Tuning a minibinder against a DUF1990 family protein

Our starting design is a 64-residue minibinder that lays its helix across a largely hydrophobic surface of a DUF1990 family protein from Micrococcaceae. Every structure and every verdict on binding here is computed, and none is measured.

Target: MTVEALLVRSWRPLASSCRPWERRVLLGASAQLWNEASAALLNWEVKTRSGFKIDPQVPAVAGQQPVITIGAGLLRVVEPVAVMEVAEEEDWVGFSYRTLPGHPVQGVEAFILERVGQQVFLRVRSVTEPSDVPSWRRVFWLLIAAQWVTRWRYLRALKP

Starting design: MVVDSFPVRVQDNDVVFEIVEEDGKRRPRATVEDKDGNRQTYTDPDEVATVAITAALALGLPVL

Folding the sequences together gives this model.
């Protein structure tokens, strides 16, 4: 079973051993919003507005291998990634990336700006491999809380 | 008053997440202590969330 391309319009992930996730939210309805949010999205701003840093932070280009970091004082995580695909169409702008060795999580993620008429939507997709972490009750609770906050931060990141 | 406490070891750090109740209101709190004994406590919910995300990622949990 192969992981499907994340930038396809009709995404139907069938990976049996992986955890797919997708959500779409309305950002607004204007050409100005489309132009500004498209540029922000391609410049990693869903991530940087969600607490991550991107080094170097430049518009996403296929094959680019930036380093993503996040931290709070004494605690810090380094996440090497590779940009897989970039799409720039009249109504569909986005990019996907995959994790590289050294990244604590294995998976792929995509950020997409979609336009239907004048309506502008942010769409986020991810596919993660199952974690080989022991069944710890505290670890499970931490995962649930961290996933929820991260996804909430992504979905609000480009709202005006 | 600490209503709940969730200690977890993350890399070389001891991290404790707490739910604290004062005057009938519950707030999150996080404390990080490194291997050298340096300690930081976070009471701003946004900062506590960042600690949680960072800790989950450091443990290899699929947060994405």

The binder's helix bridges the target's strands, around I70 and V77, and a target helix bearing A146 and R153. The binder's sheet covers target L74 and L75, while its C-terminal tail reaches toward target T128. Each mutant is made from, and compared with, the best design so far, which we call the working design.

1. What happens to affinity when D46->E is introduced into the binder? Predicted affinity holds steady. This helix residue already has a salt bridge and a backbone hydrogen bond to target R153. The longer glutamate keeps both and also pairs with target R156, but the extra bridge brings no evident benefit, so D46 stays.

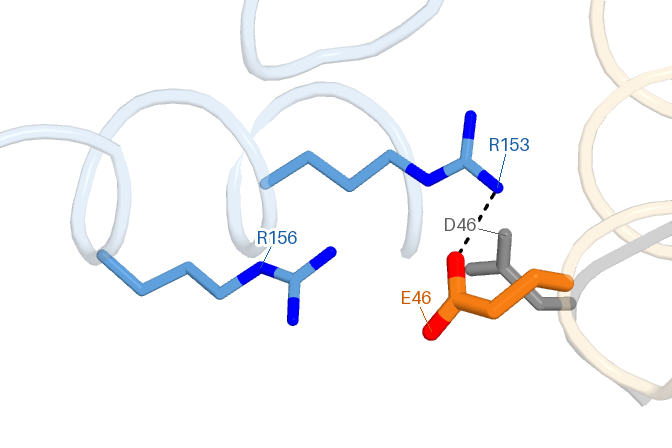
D46->E beside target R153 and R156, with the old side chain in gray, the new one in orange and target residues in blue. Dashes in these pictures mark polar contacts in a single prediction; a bond that most other predictions lack is treated as absent in the text.

2. True or false: P62->E strengthens binding? False; modelled binding is essentially unchanged. In the tail, proline rests against target T128 and L143. Glutamate gives up L143 but forms a salt bridge with target R19 and a hydrogen bond to the backbone of target S131. The polar gains may simply offset the hydrophobic loss. We keep proline.

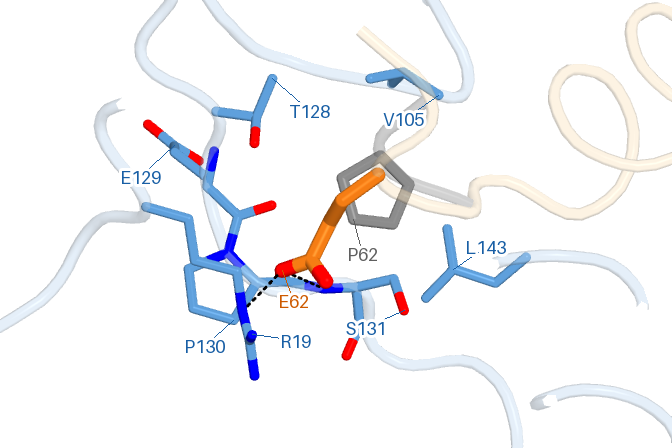
P62->E with target R19, T128, S131 and L143.

3. Does T50->A make this a weaker binder? Yes, it is predicted to be far weaker. From the helix, threonine both presses against target I70 and hydrogen-bonds to target R153. Alanine does neither and only grazes target A72, while binder F17 and Y42 lose contacts too. New contacts appear along the binder's first strand, yet the result suggests that threonine is an anchor they cannot replace. T50 stays.

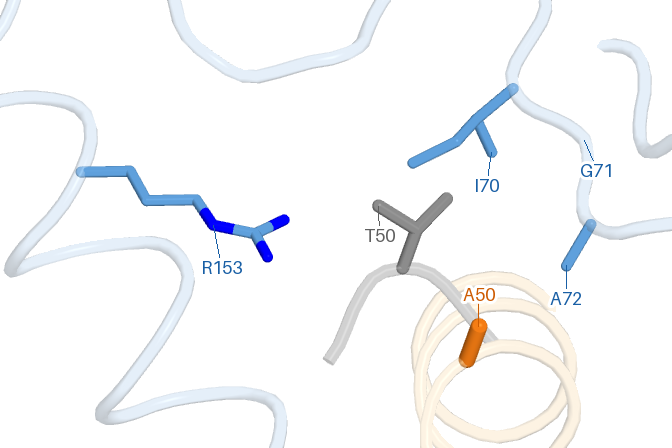
T50->A with target I70, A72 and R153.

4. Is binding better after A55->I/L59->R, or not? It is computed to be worse. Both helix positions start with only glancing contact. Isoleucine gains a hold on target L75, but binder V10 loses its own, and arginine merely brushes target S131. Crowding near target L75 or an unpaired charge could be responsible; the pair does not tell us which. Neither mutation is kept.

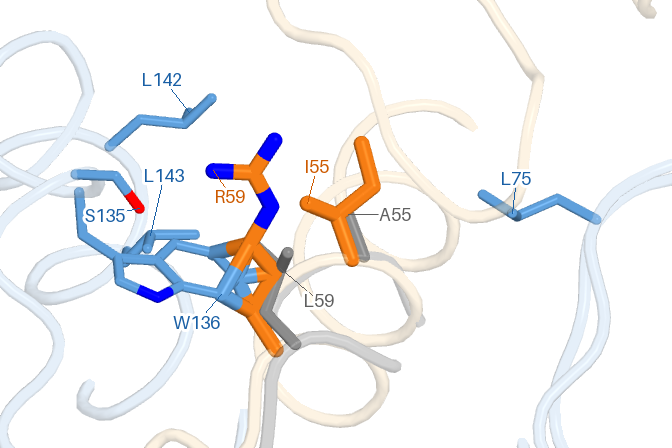
A55->I/L59->R with target L75, W136, L142 and L143.

5. How would you summarise the effect of R39->M/A49->D? Unaltered binding, by prediction. Binder position 39, on a strand, skims target L74 with either side chain. On the helix, aspartate lies against target V149 as alanine does, though binder I53 slips off target A146. Neither new side chain finds a new partner, and the working design stands.

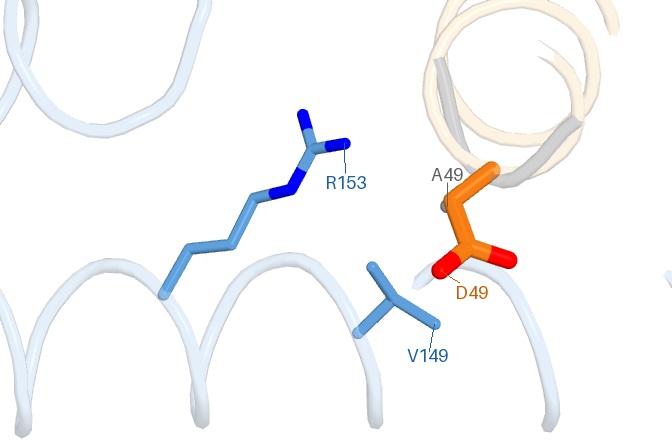
A49->D with target V149 and R153.

6. What happens to affinity with A49->M/T54->A? Predicted affinity falls. Methionine extends this helix position's reach from target V149 to A146 as well. Further along the helix, alanine retains target I70 and L75 but loses threonine's contact with target R76 and V77. Thinner packing on that strand is a plausible cause, although the bulkier methionine may share the blame. We drop both.

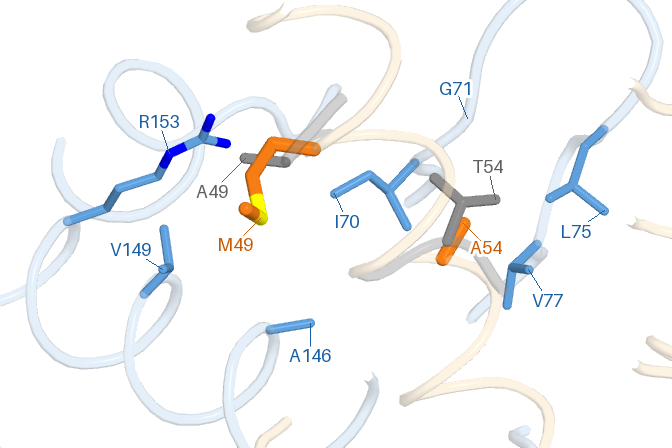
A49->M/T54->A with target I70, L75, V77, A146 and V149.

7. True or false: P7->Q tightens binding? False; the prediction is about the same. Proline, in the binder's first strand, sits at the edge of contact with target R138, and glutamine finds no lasting partner. This position appears to contribute little to the interface, and we leave it as proline.

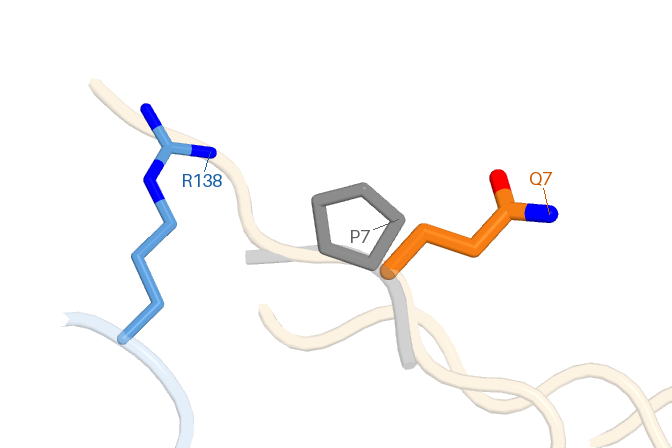
P7->Q near target R138.

8. Does A56->R weaken the binder? No, computed binding is unchanged. The helix alanine scarcely reaches target L142 and A146, whereas arginine lies along target L143 and Q147 and hydrogen-bonds to both. Meanwhile binder P62 loses its contacts with those very residues. Arginine seems to take over partners the tail already serves, and it is not carried forward.

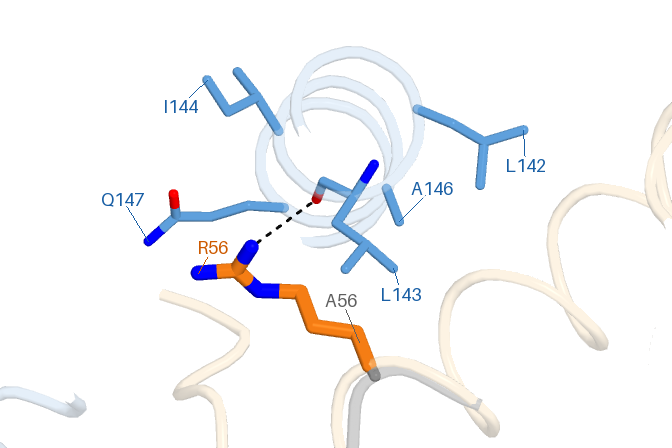
A56->R with target L142, L143, A146 and Q147.

9. Is binding better after Y42->E/I53->V, or not? Not better; it is predicted to stay level. Glutamate gives up the strand tyrosine's hydrogen bonds to the backbone of target A72 and G73. In the helix, valine holds target I70, A146 and V149 but falls short of T150 and R153. The contacts do not explain why these losses cost so little. The working design remains as it is.

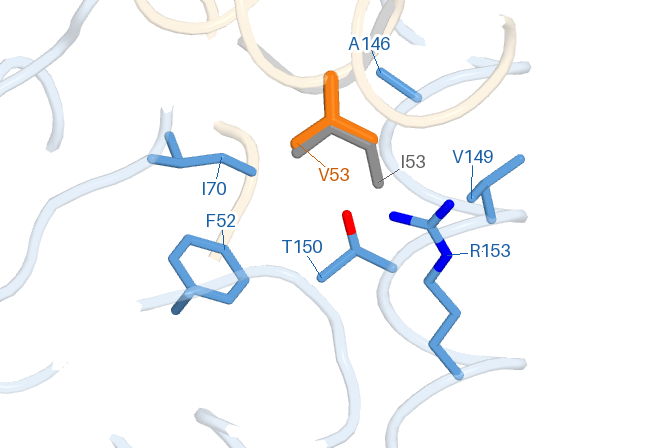
I53->V with target I70, A146, V149, T150 and R153.

10. What, in short, does I53->Y/L59->M do? It reduces modelled binding. In the helix, tyrosine reaches target F52 but loses target V149 and R153, and binder L57 comes away from target F52. Methionine gains contact with target L143. Since the smaller valine is tolerated at binder position 53, the ring may be too bulky, but methionine's part cannot be separated. Neither is kept.

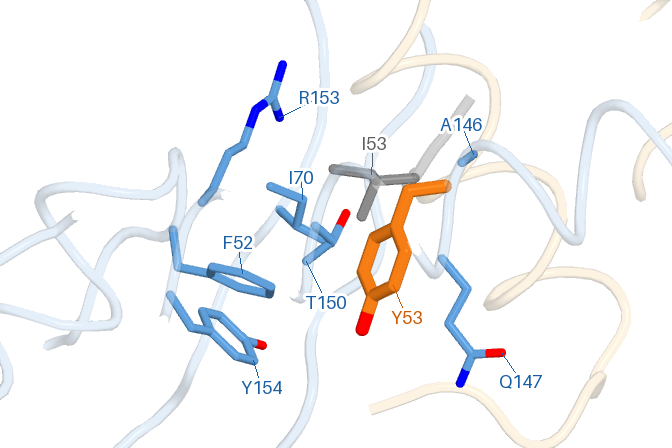
I53->Y with target F52, I70, A146, T150 and R153.

11. What happens to affinity when we introduce A52->I? Predicted affinity rises. Alanine on the binder's helix hardly reaches target L142 and A146. Isoleucine settles against target A145 and A146, and binder F6 and F17 now meet target W141, although binder I53 lets go of A146. The larger hydrophobic side chain probably fills space left over the target's small alanines. This mutant becomes the working design.

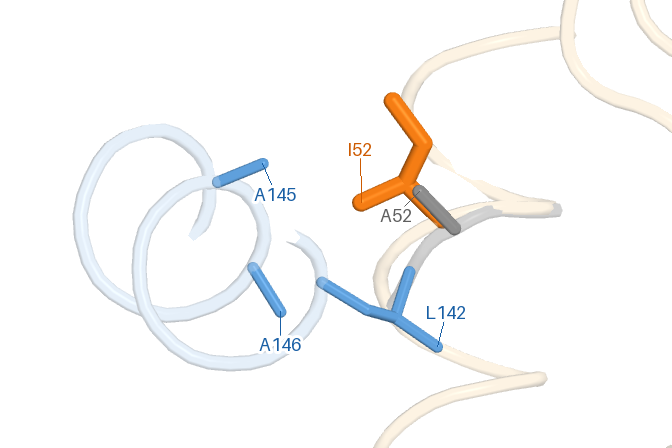
A52->I with target L142, A145 and A146.

12. True or false: V10->Y strengthens binding? False; binding is expected to get weaker. Valine, in the binder's first strand, sits against target L75. Tyrosine makes no stable contact, and binder V32 also loses target L74. A compact side chain seems to suit this pair of target leucines better than a large ring, so V10 stays.

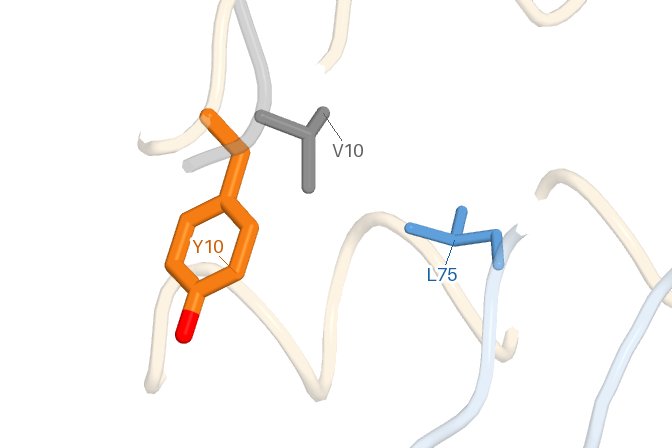
V10->Y near target L75.

13. Does N13->L/I52->L make a weaker binder? No, predicted binding is unchanged. Binder L13, on a strand, adds target L74 to asparagine's contact with L75, while binder V10 and N38 lose their contacts with that patch. On the helix, L52 covers target L142, A145 and A146, suggesting that leucine can fill the same space as isoleucine. We continue with N13 and I52.

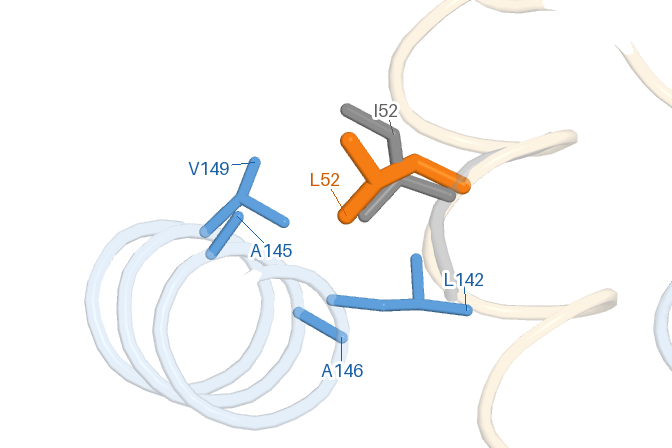
I52->L with target L142, A145, A146 and V149.

14. Is binding better after V8->L/L57->K, or not? Better, yes, as computed. The helix lysine preserves leucine's contacts with target F52 and V77 and adds a salt bridge to target E79, despite the like charge of target K47 nearby. A hydrocarbon stem with a charged tip plausibly suits this boundary between greasy and acidic surface. Binder L8, on the first strand, only skirts the target helix around V139 and W141, and the tail shifts so that binder L64's backbone hydrogen-bonds to target K47. Lysine offers the readier explanation, but neither mutation is tested alone. Both join the working design.

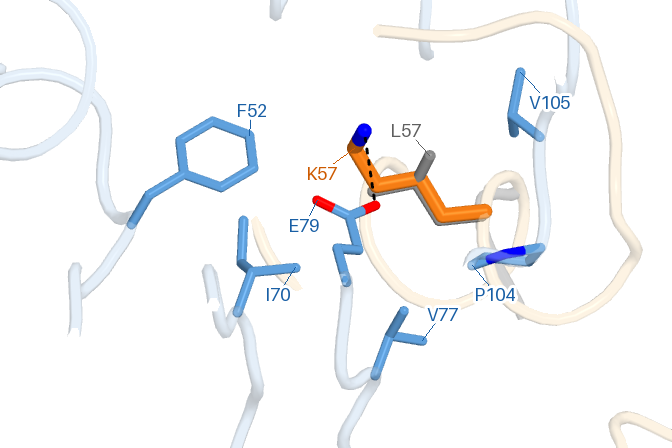
L57->K with target F52, V77 and E79.

15. How would you sum up V51->M? Predicted binding is unaltered. The helix valine lies just within reach of target A72 and L75, and methionine extends onto target G71. Binder N13 and T54 gain hydrogen bonds to the target's backbone, but binder Y42 loses target A72 and binder F17 loses target L142. The exchanges appear to cancel, and we keep valine.

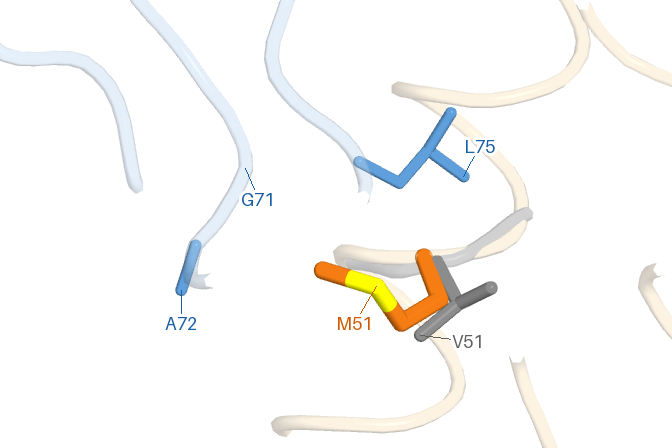
V51->M with target G71, A72 and L75.

16. What happens to affinity with V63->G/L64->N? Modelled affinity falls sharply. At the tail's end, valine rests on target A146 and Q147, and leucine nestles among target V105, G107, V108, E109 and T128. The replacements lose that packing and instead hydrogen-bond to target T150, E109 and R151. Those bonds probably cannot repay the lost hydrophobic burial, and glycine may also loosen the tail. We cannot divide the loss between the mutations, and keep neither.

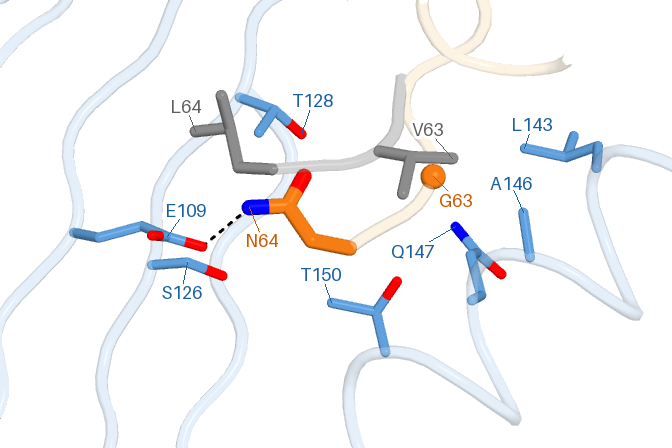
V63->G/L64->N, with the old binder laid onto the new pose, beside target E109, T128, A146, Q147 and T150.

The best design overall carries V8->L/A52->I/L57->K. It is predicted to bind far better than the starting design, and its interface is modelled with confidence.

Final design: MVVDSFPLRVQDNDVVFEIVEEDGKRRPRATVEDKDGNRQTYTDPDEVATVIITAAKALGLPVL

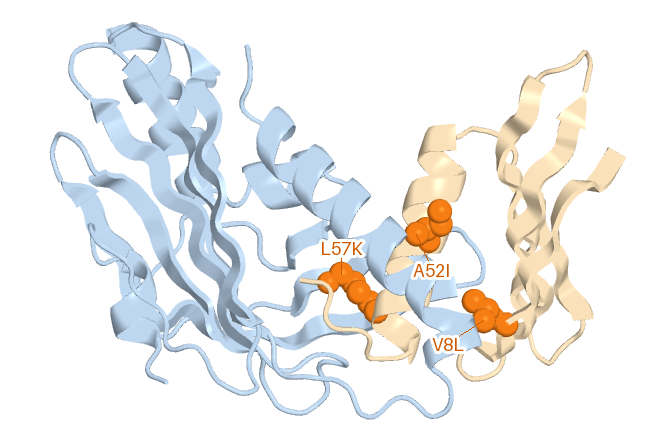
The final complex, with the target in pale blue, the binder in pale orange and the side chains of V8->L/A52->I/L57->K as orange spheres.

So what does this target want from a binder? The predictions favor a closely fitted helix. It has threonine at position 50 to engage both target I70 and R153, and isoleucine, or probably leucine, at 52 to cover target A145 and A146. On the evidence of paired mutations, they also favor a modest branched side chain at 53, threonine at 54 against the target's strand, and lysine at 57 near target E79, together with leucine at 8. Beyond the helix, they favor compact binder V10 on target L75 and a hydrophobic tail ending in V63 and L64.

They argue against alanine at binder position 50, tyrosine at 10, and trading the tail's packing for hydrogen bonds. Less certainly, they discourage a large ring at 53, added bulk at 55 and replacing L59. Extra polar contacts from binder positions 46, 56 and 62 bring no predicted gain, so weigh each new contact against what it may displace.